The starting design is a nanobody that sits with all three of its CDR loops against a putative gamma-glutamylcyclotransferase from Planctomycetia.

Target sequence: MNLFTYGTLMFPEVWQRISIDEFPAQPASLRGYEIYYVKGALYPGIIRTDRDSVVSGLLYVGLDEDTLFELDTYESSFYKRIPVVALTADGTEQECHAYTVPDSRRDLLTDRHWDAVRFRENELEKYLKG

Starting nanobody: EVQLVESGGRLVRTGGSLRLSCAASGDTDSINMVGWFRQAPGKEREVVAEILRDDGTTWHADFVKGRFTISRDNAKNTVYLQMNSLKPEDTAVYYCAAILKYSPGGKPSHWGQGTQVTVSS

Modelled complex:
């Protein structure tokens, strides 16, 4: 199973709290989604959009069922893990999954775009302590 | 520390109504969101409805939409679940749970003890 990540799971400090195993990862993107802060949180959600928007992230490869169970527990019921197609840097399309925010939860997202650089620099330490 | 106490669960007939209460105490300003969850025997726990404490934004699961309404009274530090048009499949233990501001993963970190709702035919 392949997993496209776009938020806190891109950071080794977060990932290592969930899984003892390491998996190959590479830069990838997901078209047709936008990324926003969840209201009251330091972490983001992605939601489907009709715009030609792109979310940057990491594609993890070869996840087993035990790792997926751990990730599902970490991500809770707020997200839904669905099939998506990510694009790797060489232009290859990769079938995978992603944790997305269903349209029914749109009002729980802010209008503020989430940014991974800002998160690492300003918010990651607070997130790990939380 | 945050503490949550549910109340109001009881036996009701199909088609009846019931209001559950979730009283919060302790560091209630740290709460971002409160949710109602339920667990029927032999089933996994499932989210029913959620409300943001700061702005009152709500969400309801499709299986309760139009029948259940989550609400809050921040002056009393209490969240409610108004349940109307109850069906036997609504029989479960109902839990309230808090998601703290800046909690990792959006996972509830504090849970009440649960209150039993039983809907008889």
């Amino acid at each position: 199973m392949n997993l496209f990540t776009y938020g806190t799971l891109m950071f080794p400090e977060v990932w290592q709290r969930i899984s003892i195993d390491e998996f190959p990862a590479q830069p990838a993107s997901l078209r047709g989604y936008e990324i926003y802060y969840v209201k009251g949180a330091l972490y983001p959600g992605i939601i489907r959009t009709d715009r030609d928007s792109v979310v940057s992230g990491l594609l993890y490869v070869g996840l087993d069922e035990d790792t997926l169970f751990e990730l599902d527990t970490y991500e809770s019921s707020f997200y839904k893990r669905i099939p998506v197609v990510a694009l790797t840097a060489d232009g290859t399309e990769q079938e995978c999954h992603a944790y997305t925010v269903p349209d029914s939860r749109r009002d729980l997202l802010t209008d503020r775009h989430w940014d991974a650089v800002r998160f690492r620099e300003n918010e990651l330490e607070k997130y790990l302590k939380g | 520390e945050v503490q949550l106490v549910e109340s109001g669960g009881r036996l009701v007939r199909t088609g009846g109504s019931l209001r559950l209460s979730c009283a919060a105490s302790g560091d209630t300003d740290s709460i971002n969101m409160v949710g109602w969850f339920r667990q029927a025997p032999g089933k996994e726990r499932e989210v029913v409805a959620e409300i943001l404490r700061d702005d009152g934004t709500t969400w309801h699961a499709d299986f309760v939409k139009g029948r259940f309404t989550i609400s809050r009274d921040n002056a009393k530090n209490t969240v409610y679940l108004q349940m109307n048009s109850l069906k036997p499949e609504d029989t479960a233990v109902y839990y309230c749970a808090a998601i703290l501001k800046y909690s990792p993963g959006g996972k509830p970190s504090h849970w009440g003890q649960g209150t039993q709702v039983t809907v008889s035919s």

Residues are numbered sequentially along each chain, not by an antibody scheme. CDR1 and CDR2 meet the target around Lys39 and the stretch from Ser104 to Leu108, while CDR3 reaches Leu42, Tyr43 and the end of the chain around Tyr127. All structures and binding effects here are computed, not measured. Each variant makes one substitution in the incumbent, the best design so far.

What does Y102N do in CDR3? Predicted binding is about the same, and the incumbent stays. The binder's Tyr102 rests against the target's Leu42 and Lys126, whereas asparagine only grazes Gly130. The ring's packing therefore seems to contribute little in this design.

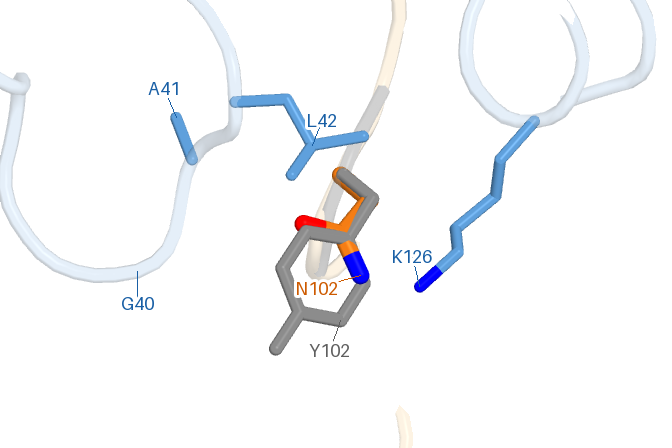
Y102N is shown with the old side chain in gray, the new one in orange, and target residues Gly40, Ala41, Leu42 and Lys126 in blue. Here and below, any dashes link polar atoms that lie close in one sampled model; the text counts only contacts that most of the models share.

How does G105L fare, further along CDR3? It scores below the incumbent. Leucine keeps glycine's backbone hydrogen bond to the target's Tyr127, adds another to Ser76, and meets Leu9, Tyr74 and Tyr79. Elsewhere the binder gains contact with Ser77, but its Thr57 and Trp59 lose hydrogen bonds to Lys39 and Ser104. Making room for leucine may shift the binder at CDR2's expense.

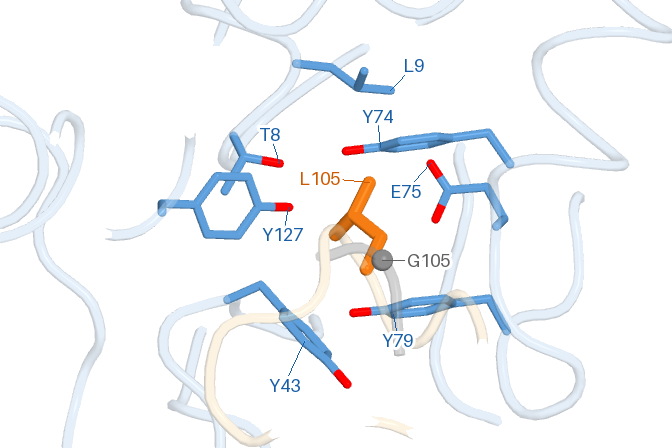
G105L is shown among target residues including Leu9, Tyr74, Tyr79 and Tyr127.

What happens with N32S in CDR1? Predicted binding is far weaker. The binder's Asn32 hydrogen-bonds to the backbone of the target's Lys39 and lies against Gly40. Serine may be too short to make that bond, but the variant cannot be placed reliably on the target, so its contacts are unknown.

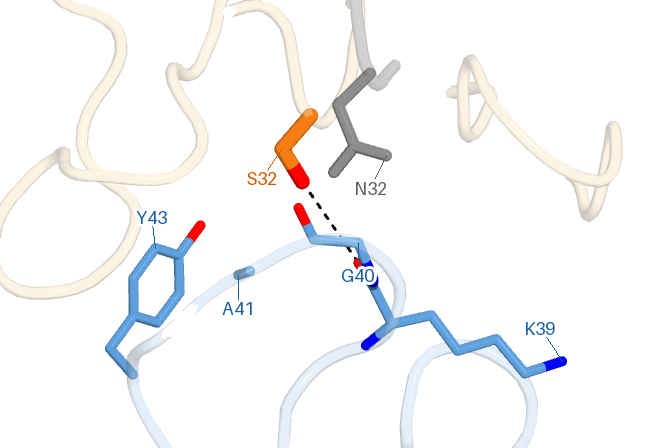
N32S appears beside the target's Lys39, Gly40, Ala41 and Tyr43.

And E50I, in CDR2? The modelled interface deteriorates sharply. The binder's Glu50 forms a salt bridge with the target's Arg105, while the isoleucine variant yields no trustworthy arrangement. Perhaps this shorter, branched side chain gives up that contact without reaching any other.

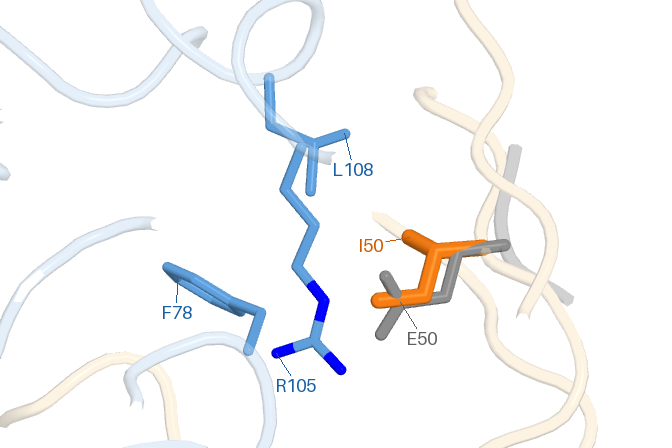
E50I is drawn with the target's Phe78, Arg105 and Leu108.

What comes of L52D, also in CDR2? This is a much poorer predicted binder. The binder's Leu52 nestles against the target's Lys39 and Leu108, and with aspartate the binding position becomes uncertain. An acid near lysine can look attractive, but lysine's stem is nonpolar, as is leucine, so the site probably favors a hydrophobic partner.

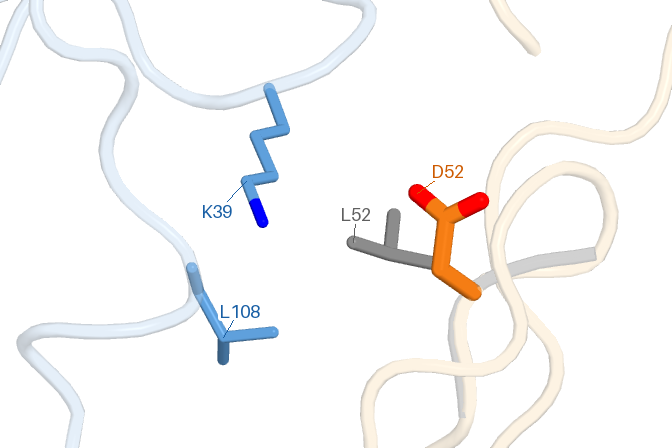
L52D, laid onto the earlier design's pose, is shown with the target's Lys39 and Leu108.

How does a small polar side chain fare in CDR3, with G105S? Predicted binding is weaker. Serine touches the target's Tyr74 and hydrogen-bonds to its backbone, but glycine's backbone bond to Tyr127 is gone. Even a small side chain may disturb how this loop sits.

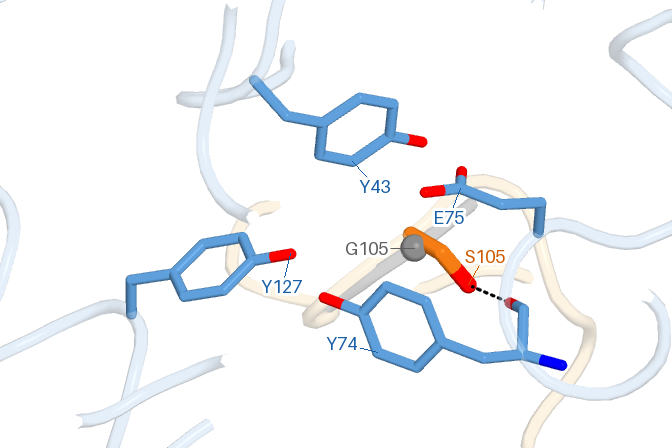
G105S is shown near the target's Tyr43, Tyr74, Glu75 and Tyr127.

What about P104Y, next door? The modelled interface improves, and this variant becomes the incumbent. Proline contacts the target's Tyr127 and Gly130. Tyrosine keeps both, extends to Arg17, Tyr74 and Leu128, and forms a backbone hydrogen bond with Gly130. The binder's Tyr102 also picks up the target's Gly40, while its Gly106 loses a backbone bond to Tyr43. The large ring's wider packing plausibly outweighs that loss.

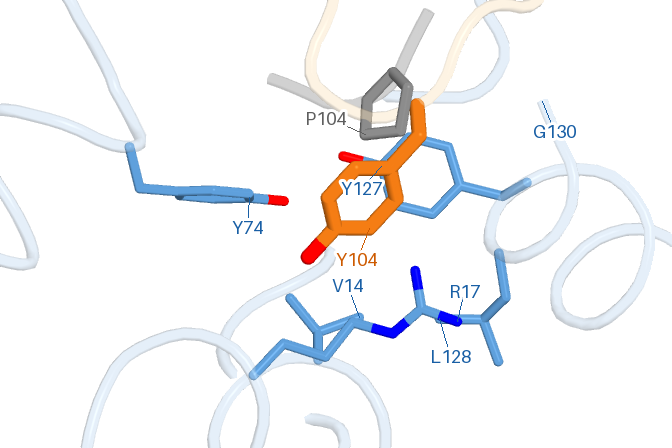
P104Y is drawn with the target's Val14, Arg17, Tyr74, Tyr127, Leu128 and Gly130.

What if that position becomes valine, with Y104V? The variant scores far below the incumbent. Valine still meets the target's Tyr74 and Tyr127 but loses Arg17, Leu128 and Gly130, backbone bond included. Hydrophobic character alone seems insufficient without the ring's reach.

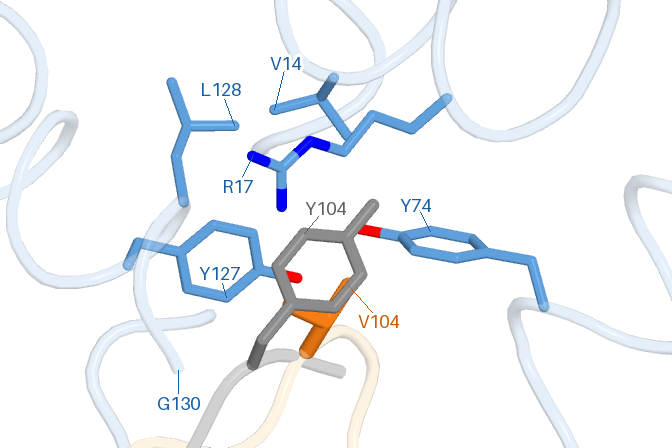
Y104V appears among target residues including Arg17, Tyr74, Tyr127 and Leu128.

What follows from exchanging aromatics in CDR2, with W59Y? Predicted binding is much weaker. Like tryptophan, tyrosine lies against the target's Ser104 and Arg105, but it lacks the hydrogen bond to Ser104. The binder's Tyr104 also loses touch with Gly130. Tryptophan's ring NH probably supplies a donor where tyrosine's hydroxyl cannot.

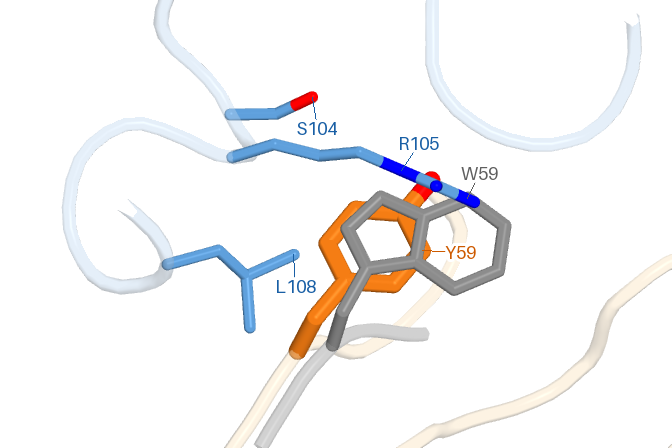
W59Y is shown beside the target's Ser104, Arg105 and Leu108.

How does CDR3 respond to a flexible side chain, with G105M? The modelled interface deteriorates greatly. Methionine retains the backbone bond to the target's Tyr127 and reaches Ile18 and Tyr74. However, the binder's Tyr102 loses its packing against Gly40, and its Tyr104 parts from Gly130. Again, a side chain here appears to gain contacts by disrupting existing ones.

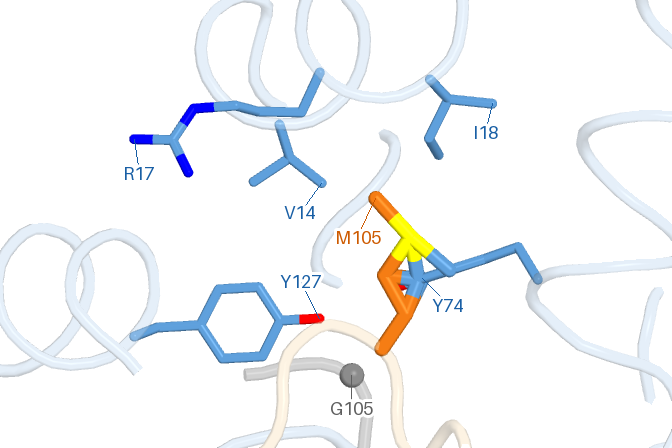
G105M is drawn with the target's Val14, Arg17, Ile18, Tyr74 and Tyr127.

What does G106P do at the neighboring glycine? It gives a far better predicted binder and is carried forward alongside P104Y. Glycine only brushes the target's Tyr43, whereas proline settles against Tyr43, Glu75, Phe78 and Tyr79. The binder's Tyr104 trades its Gly130 contacts for packing against Val14 and a hydrogen bond to that residue's backbone, and its Lys107 reaches the target's Thr73. Proline likely helps by filling an aromatic patch, and it may also stiffen the loop.

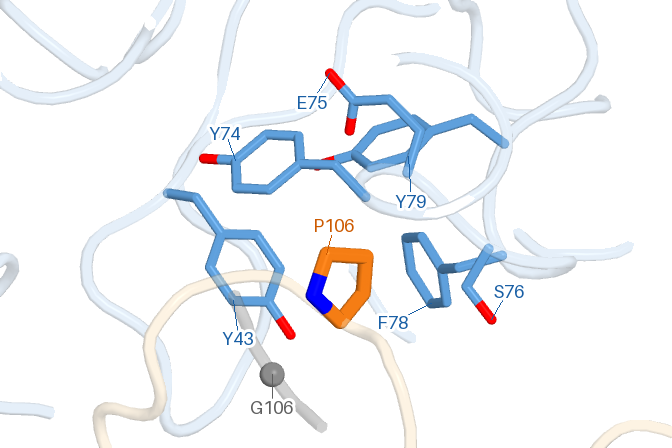
G106P is shown among target residues including Tyr43, Glu75, Phe78 and Tyr79.

What is the effect of E50D, a shorter acid in CDR2? It scores below the new incumbent. The salt bridge to the target's Arg105 survives, and CDR3 gains backbone bonds to Gly130 and Ser76. But the binder's Trp59 loses its hold on Ser104, and its Lys107 comes away from Ser76. Keeping the bridge with a shorter side chain may pull the binder out of position.

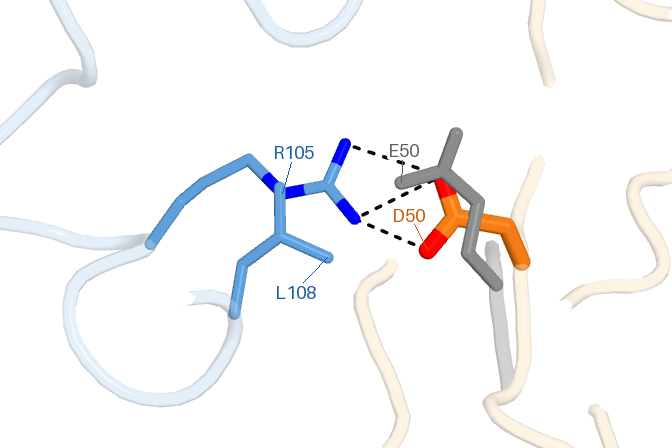
E50D appears with the target's Arg105 and Leu108.

How does P106M compare, back in CDR3? Predicted binding is far weaker. Methionine keeps the target's Tyr43 and Phe78 but misses Glu75 and Tyr79, and the binder's Lys107 loses Ser76. This suggests that proline's compact shape and constrained backbone matter beyond its hydrophobicity.

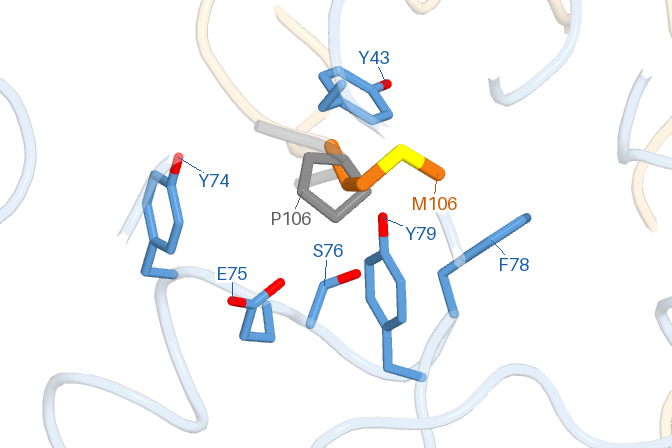
P106M is drawn near target residues including Tyr43, Glu75, Phe78 and Tyr79.

What happens when E50Y puts a ring in CDR2? The variant scores about level with the incumbent, which keeps its glutamate. Tyrosine gives up the salt bridge to the target's Arg105 and leans on Phe78 instead. The charge pair is apparently dispensable when other packing replaces it.

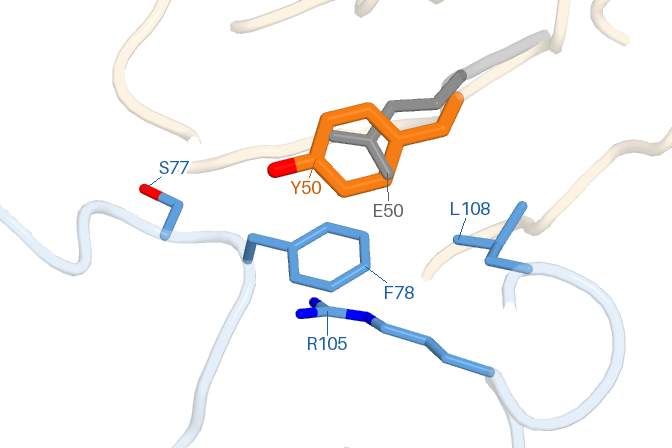
E50Y is shown with the target's Ser77, Phe78, Arg105 and Leu108.

And N32T, in CDR1? It is a poorer predicted binder. Threonine only skims the target's Lys39 and Gly40, without asparagine's hydrogen bond. The binder's Tyr102 also loses its backbone bond to Gly40 and its packing against Gly40 and Ala41. Asparagine's amide may thus anchor CDR1 while steadying CDR3 against the same target loop.

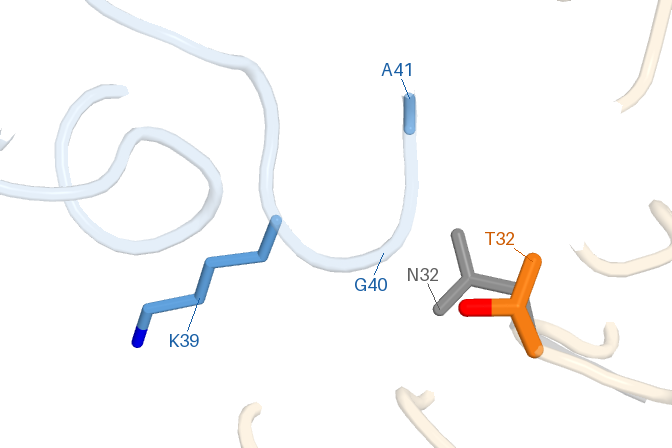
N32T appears beside the target's Lys39, Gly40 and Ala41.

The best design overall carries P104Y and G106P. It scores far above the start, and its interface is modelled with confidence.

Final nanobody: EVQLVESGGRLVRTGGSLRLSCAASGDTDSINMVGWFRQAPGKEREVVAEILRDDGTTWHADFVKGRFTISRDNAKNTVYLQMNSLKPEDTAVYYCAAILKYSYGPKPSHWGQGTQVTVSS

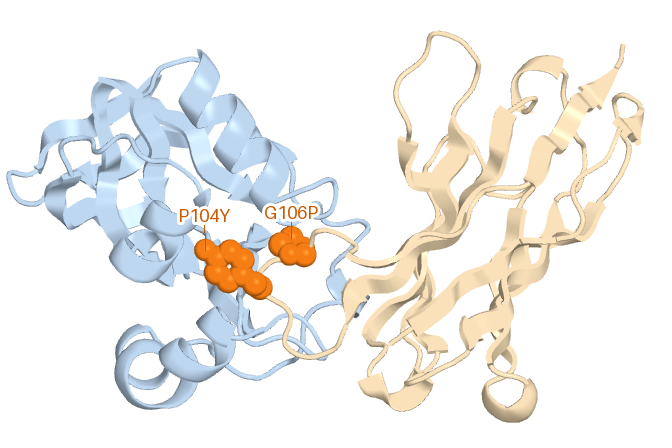
The whole final complex is shown with the target in pale blue, the binder in pale orange, and the binder's Tyr104 and Pro106 side chains as orange spheres.

Against this target, the predictions favor a CDR3 with a large aromatic at 104, glycine at 105 and proline at 106. The binder's Tyr104 spans the target's helical surface around Val14, Arg17, Tyr74 and Tyr127, while its Pro106 fits against Tyr43, Phe78 and Tyr79. In the other loops, they favor Asn32 for its bond to the target's Lys39 backbone, hydrophobic Leu52 against Lys39 and Leu108, and Trp59 for its bond to Ser104. Binder position 50 accepts either glutamate reaching Arg105 or tyrosine reaching Phe78, and position 102 tolerates asparagine, at least in the starting design.

The predictions disfavor serine or threonine at 32, isoleucine or aspartate at 50, an acid at 52, tyrosine at 59, valine at 104, methionine at 106 and every side chain tried at 105. A substitution is best judged across the whole modelled interface, since new contacts in one loop can come with losses in another.